The binder, a nanobody, covers a mixed surface on a UspA domain-containing protein from Owenia fusiformis: one face of a helix, the edge of the adjacent sheet and the loops around them. All structures and outcomes here are computed, and none has been measured.

Target sequence: MATQSNGRIVVIPVDSSDHAARAFNWYIDNIHSSQHRIHIIHVGEPIMPSTGSSLKSFNTEIWEAMLQEESRKAEELISRYTEKIKVLNIEAETYHEFSNNAGHAIVKYSEKHDASMIVMGSRGLGAIRRTFLGSVSDYVLHHANLPVLVIPKKNNAKAT

Starting nanobody: QVQLVETGGGLVQAGGSLRLSCAASGSTSRVLMYGWFRQAPGKEREFVATIFRSDGETYYADSVKGRFTISRDNGKNMVYLQMHSLKPEDTAIYYCAAVTNASVTNARITIYWGQGTQVTVSS

Co-folded model of the target and the binder:
Amino acid sequence: MATQSNGRIVVIPVDSSDHAARAFNWYIDNIHSSQHRIHIIHVGEPIMPSTGSSLKSFNTEIWEAMLQEESRKAEELISRYTEKIKVLNIEAETYHEFSNNAGHAIVKYSEKHDASMIVMGSRGLGAIRRTFLGSVSDYVLHHANLPVLVIPKKNNAKAT
Amino acid sequence: QVQLVETGGGLVQAGGSLRLSCAASGSTSRVLMYGWFRQAPGKEREFVATIFRSDGETYYADSVKGRFTISRDNGKNMVYLQMHSLKPEDTAIYYCAAVTNASVTNARITIYWGQGTQVTVSS
């Protein structure tokens, strides 16, 4: 597989969580150089009918509204990151995907583009977790065939 | 832009099978997912099945699960709905849909619809 002339690709999955923002900022502050190219990926998880759903009818209007809301959230999210990238004068690309297995989508994207590494937070949006890793970062660590950097929450949150 | 053309509708007896096809053309590389919807007379258009681009994940309405299968043929830009064990209540106009990114630089989407194909299931 040929190396692209624009340097090494770093995939940074994002959502609206503080965990994703922390991971992005840490990468920028500590690793990023002119030899890197950033790929921001957001995986939207639109609500789909499942067995036992309370919705008896999933009509076109409801479906469109759900997709448009996921799109609106993704646009706002990606815009925040592209604005920061623009201010920093960093070369980057953005990518939006629909999947209800975000970890798998991230791994597949990274492999397709021959990424050099994946940088992510330990968690994303979701319920309070009892573990260090959220389900997405756990999946990526177990299944990716390339370097994965996981940025944890700082351990001084209770320092007083 | 994406254009969608459905074919394969018709009259079939209950218990029978039918395969619908949706030919996609235009900017198909930007399609994030395809879907099938249906509309019976006097009712709203309702979800039938969808297939995601990322992994080929599929989802089905409860009313068709186990009887219908959505699939893609990427080499021909075709989306299919294989229908088995058809019932009179499956009678409807079936529409193919495609969801695309509207812009390369953001996540805004556009939804394209086909013209529909009639499926009639007689008792």

Numbering runs sequentially along each chain, without an antibody scheme. Substitutions are always in the binder, and each mutant is built on and compared with the incumbent, the best design so far.

## Mutant 1: R30S and F52Y

R30 in CDR1 has no steady contact, while F52 in CDR2 rests against target M48, F98 and S99. The predicted result is a large impairment of binding. S30 also makes no steady contact, Y52 meets target P46, M48 and N100, and the framework loses backbone hydrogen bonds to target F58 and T60. That distant loss may matter, though its cause is unclear.

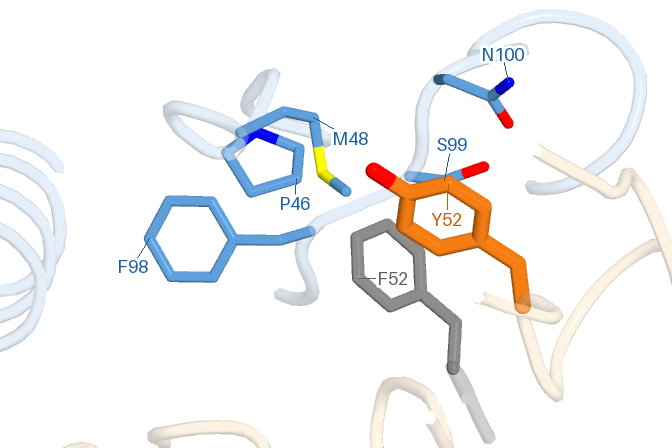
F52Y beside target P46, M48 and F98, with the old side chain gray, the new one orange and target residues blue. Only one of the repeated predictions is pictured each time, with dashes for its possible hydrogen bonds; the text counts only contacts that most of the models share.

## Mutant 2: F52Y and N106S

The same F52 substitution is paired with one at CDR3's N106, which grazes target E75. We'd expect stronger binding than the incumbent's, and both carry forward. Y52 keeps target F98, adds P46 and hydrogen-bonds to the I47 backbone, while S106 makes only light contact. Tyrosine can evidently be accommodated, so the previous loss probably involves R30S or that particular pairing.

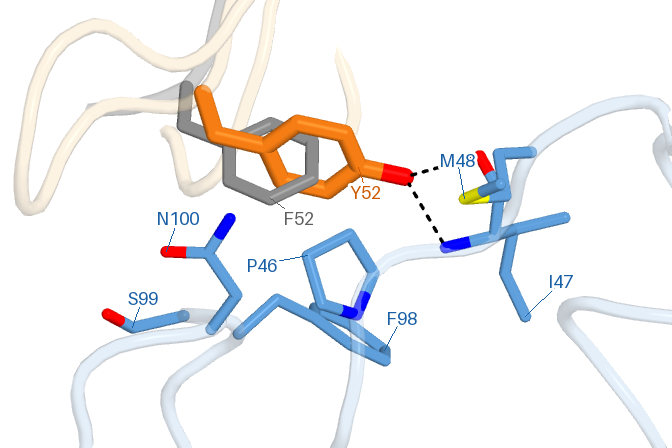
F52Y with target P46, I47, M48 and F98.

## Mutant 3: L32M and Y59D

L32 in CDR1 touches target F98, and Y59 in CDR2 lies against target P46 and M48. The pair likely disfavors complex formation. M32 extends to target H96 and E97, while D59 hydrogen-bonds to target S50 but leaves P46. Binder R53 loses its salt bridge to target E97. Aspartate may be a poor cover for this nonpolar loop.

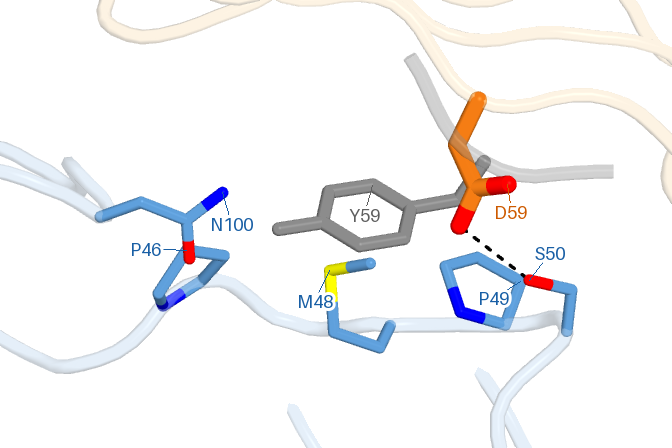
Y59D with target P46, M48 and S50.

## Mutant 4: M33R and T105L

M33 in CDR1 sits against target W63 and L67, and T105 in CDR3 brushes target T94. Modelled binding is severely impaired. R33 forms a salt bridge with target E70 but leaves W63, L105 meets target E93, and binder Y52 and D55 lose hydrogen bonds. Placing a charge in a hydrophobic patch may cost more than the bridge repays.

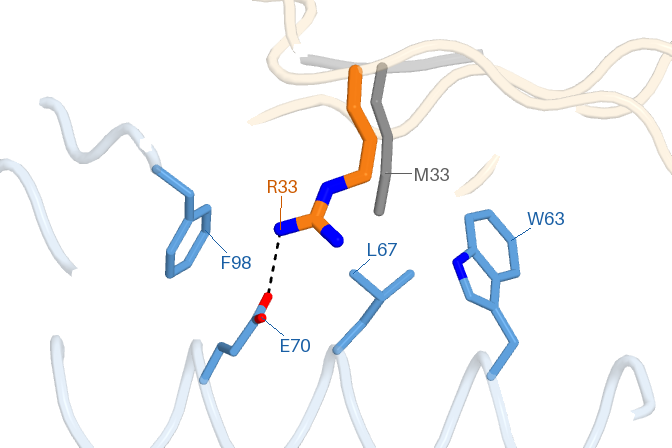
M33R with target W63, L67 and E70.

## Mutant 5: L32Y and I111V

L32 contacts target F98, and I111 in CDR3 leans on target helix residues W63, E64 and L67. Binding should be weaker than the incumbent's, by prediction. The binder repositions, Y32 adds target P46, and V111 only skims the helix. Valine may be too short here, or the larger ring may displace the binder.

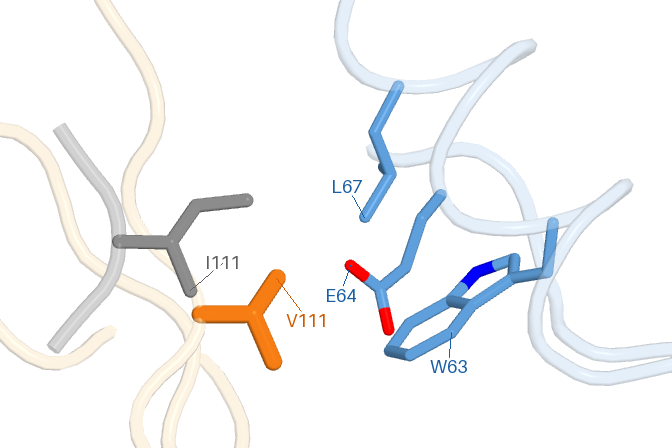
I111V with target W63, E64 and L67.

## Mutant 6: S54I and R108L

S54 in CDR2 touches target E97 and hydrogen-bonds through its backbone to target K108, while R108 in CDR3 lies against target E75. These substitutions likely favor complex formation, and both are kept. I54 adds target A105, K108 and Y109, L108 retains E75, and binder R30 now engages target E93, T94 and Y95. Added nonpolar contact could help, but neither substitution is tested alone.

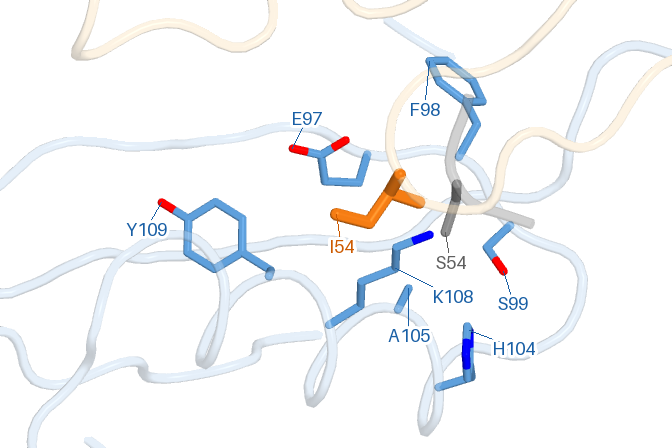
S54I with target E97, A105, K108 and Y109.

## Mutant 7: R30Y and L32Y

R30 bonds with target E93, T94 and Y95, and L32 lightly touches target H96 and F98. The computed effect on binding is a steep decline. Y30 finds no steady partner, Y32 hydrogen-bonds to target H96, and binder I54 loses side-chain contact with target K108 and Y109. Losing the arginine or crowding the strand could be responsible.

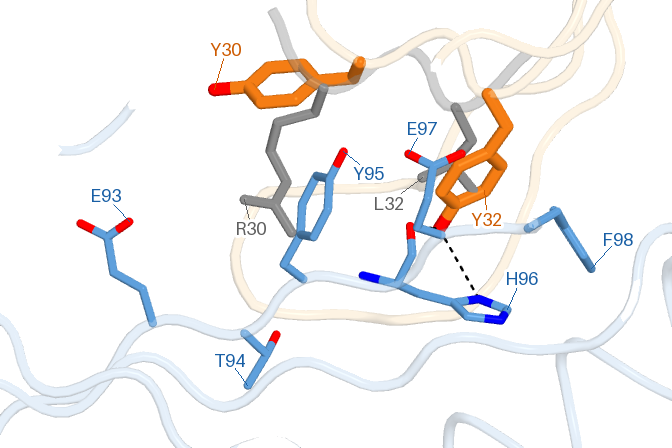
R30Y and L32Y beside target E93 through F98.

## Mutant 8: T50V and D55F

In CDR2, T50 grazes target W63, and D55 hydrogen-bonds to target S99 and H104. We'd expect far weaker binding than the incumbent's. V50 has no steady contact, and F55 rests against target S99, N101 and H104 without those bonds. This polar site probably needs an acceptor, which phenylalanine's ring does not supply.

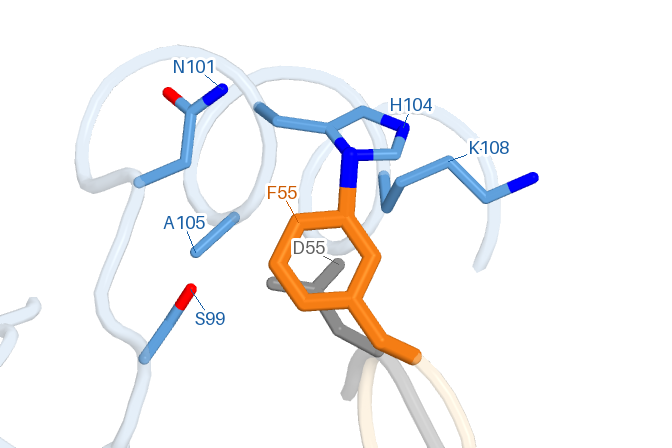
D55F with target S99, N101 and H104.

## Mutant 9: I54R and V104Y

I54 contacts target E97, A105, K108 and Y109, while V104 in CDR3 touches target E93 and makes backbone hydrogen bonds with T94. The combination likely disfavors binding. R54 gains a salt bridge to target E97 as binder R53 loses its own, and Y104 only brushes target T94. The new bridge looks like an exchange with little to offset the lost strand contacts.

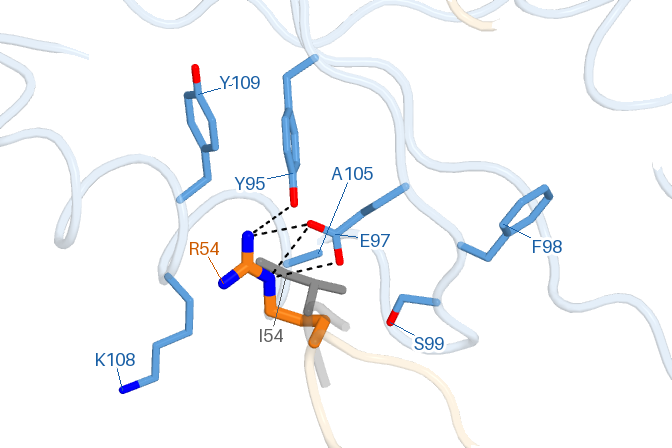
I54R with target E97, A105, K108 and Y109.

## Mutant 10: I54G and V104P

The same residues change, I54 beside target E97 and A105, and V104 beside target T94. No net effect on binding is predicted, and the incumbent stays. G54 keeps only the backbone bond to target K108, P104 scarcely reaches T94, and binder R30 loses strand contacts. Either these contacts matter little or the substitutions offset each other.

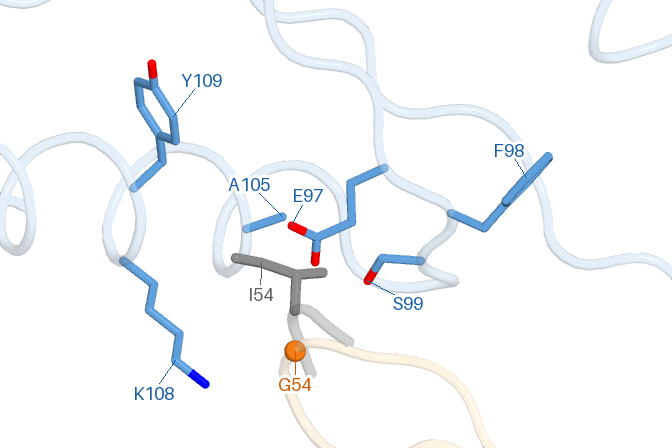
I54G with target E97, A105, K108 and Y109.

## Mutant 11: E57S and T105N

E57 in CDR2 touches target S99 and hydrogen-bonds to the N100 backbone, while T105 skims target T82, A92 and T94. Expected binding is on par with the incumbent's, so neither is kept. S57 has no steady contact, N105 hydrogen-bonds with target T94, and binder R30 again loses strand contacts. The gains and losses may balance.

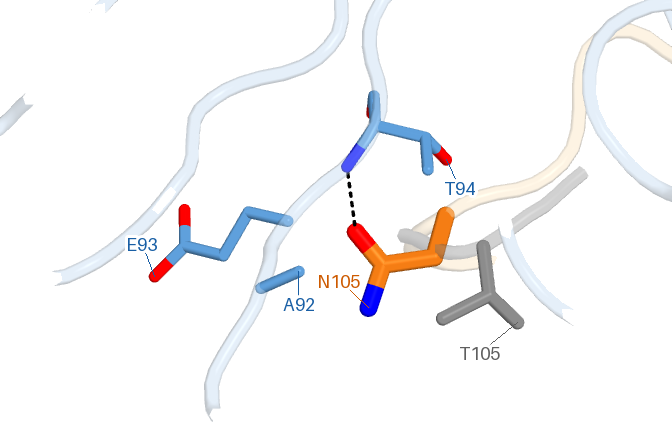
T105N with target A92, E93 and T94.

## Mutant 12: L32F and D55E

L32 brushes target H96 and F98, and D55 bonds to target S99 and H104. This mutant likely disfavors complex formation. The binder settles differently, with F32 against target P46 and F98, and E55 bonding to target N101 instead. A ring at 32 also accompanies the movement in mutant 5, making it a plausible cause.

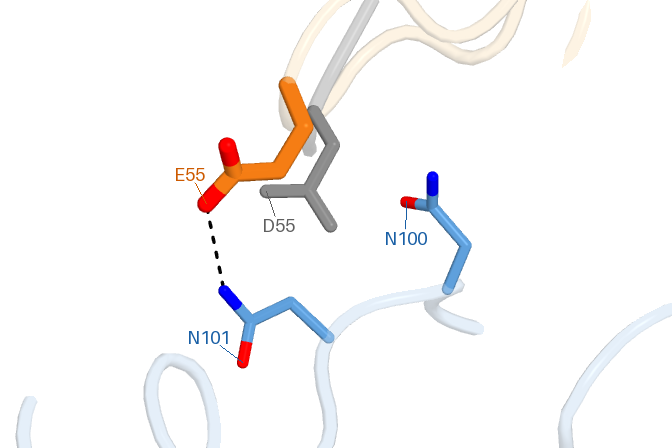
D55E near target N100 and N101, with the old binder laid onto the new pose.

## Mutant 13: V104P and T105G

V104 touches target E93 and bonds to T94, which T105 only grazes. Predicted binding is enhanced, and both substitutions join the incumbent. P104 has no steady contact, G105 makes a backbone hydrogen bond to target T94, and binder R30 loses strand contacts. The contacts don't explain the gain, though proline and glycine may suit the loop's bend.

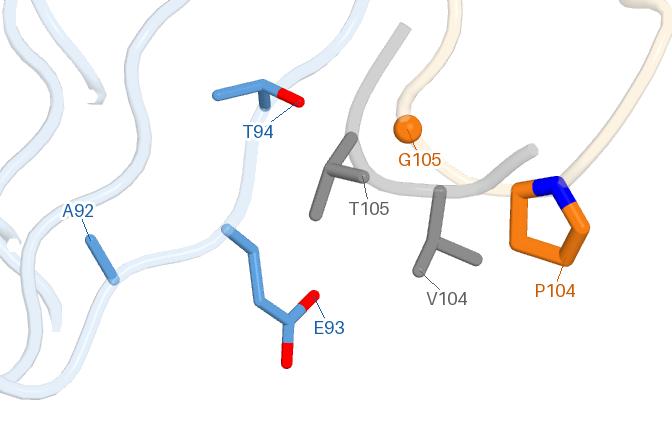
V104P and T105G with target A92, E93 and T94.

## Mutant 14: Y59R and S106R

Y59 covers target P46 and M48 and hydrogen-bonds to N100, while S106 hydrogen-bonds to target E75. We'd expect weaker binding than the incumbent's. R59 forms a salt bridge with target E45, R106 finds no steady partner, and the binder moves, losing framework bonds to target N59 and T60. Those losses may outweigh the new charge pair.

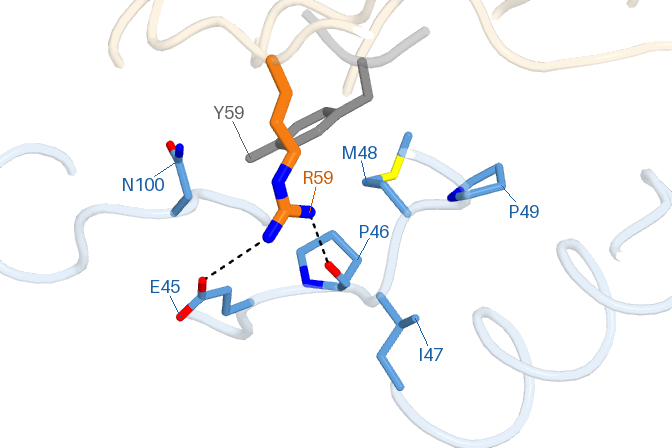
Y59R with target E45, P46, M48 and N100.

## Mutant 15: L32V and S106K

L32 rests on target F98, and S106 bonds to target E75. The change likely works against complex formation. V32 keeps F98, but K106 only brushes target T94, and binder A107 loses its backbone bond to target E75. Like arginine, lysine fails to pair with this glutamate, suggesting that fit matters more than charge here.

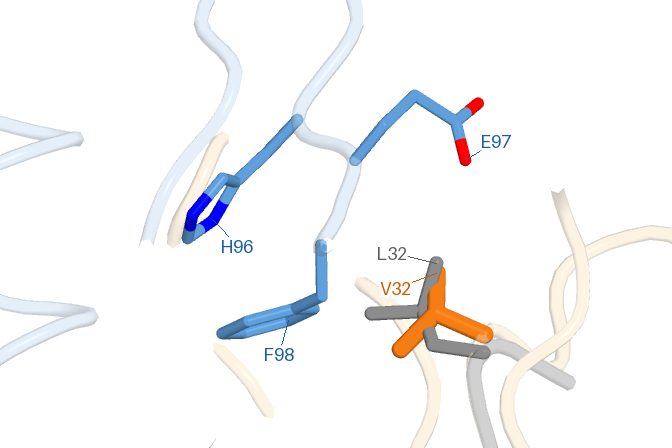
L32V with target H96, E97 and F98.

## Mutant 16: I54S, D55E and N101P

I54 touches target E97 and A105, D55 bonds with target H104 and K108, and CDR3's N101 grazes target H96. Modelled binding improves, and all three are kept. The restored S54 hydrogen-bonds to target S99, E55 bonds to target S99 and H104, and P101 has no steady contact. A better polar fit or a stiffer loop could contribute. Glutamate's different showing in mutant 12 suggests that its neighbors matter.

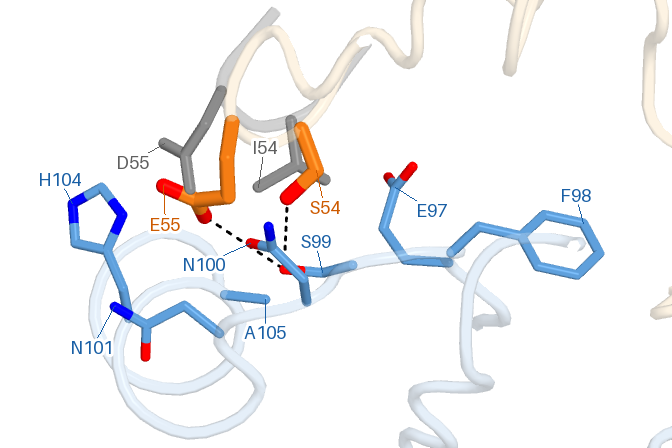
I54S and D55E with target E97, S99, N101 and H104.

## The final design and its interface

Mutant 16 is the best overall, with a confidently modelled interface and predicted binding far better than the start's. It carries F52Y, D55E, N101P, V104P, T105G, N106S and R108L.

Final sequence: QVQLVETGGGLVQAGGSLRLSCAASGSTSRVLMYGWFRQAPGKEREFVATIYRSEGETYYADSVKGRFTISRDNGKNMVYLQMHSLKPEDTAIYYCAAVTPASPGSALITIYWGQGTQVTVSS

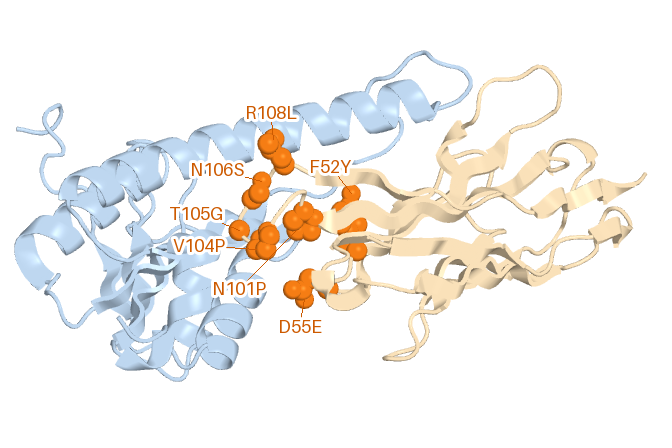
The final complex, target pale blue and binder pale orange, with side chains that differ from the start as orange spheres.

Because substitutions always come together, preferences at single positions are inferences. The predictions favor hydrophobic cover of the target's helix around W63 and L67, supplied by binder M33, F37, F47, V99, I109 and I111. They also favor preserving the backbone bonds from binder R45 and F47 to target T60 and F58.

Around target P46, M48 and F98, the preferred binder has tyrosines at 52 and 59 and leucine at 32, where every replacement comes in a mutant predicted to be weaker. The polar rim suits binder R53 against target E97 and an acidic residue at 55 against target S99 and H104, while binder position 54 accepts serine or isoleucine. In CDR3, the predictions favor prolines at 101 and 104, glycine at 105, and serine at 106 facing target E75, with leucine at 108.

They argue against charges at binder positions 33 and 59, a ring at 55, long basic side chains at 106 and shortening 111. Binder R30 is also best kept, since both mutants replacing it fare much worse, even though its contacts seem dispensable. A new salt bridge is a poor reason to give up existing packing or backbone bonds.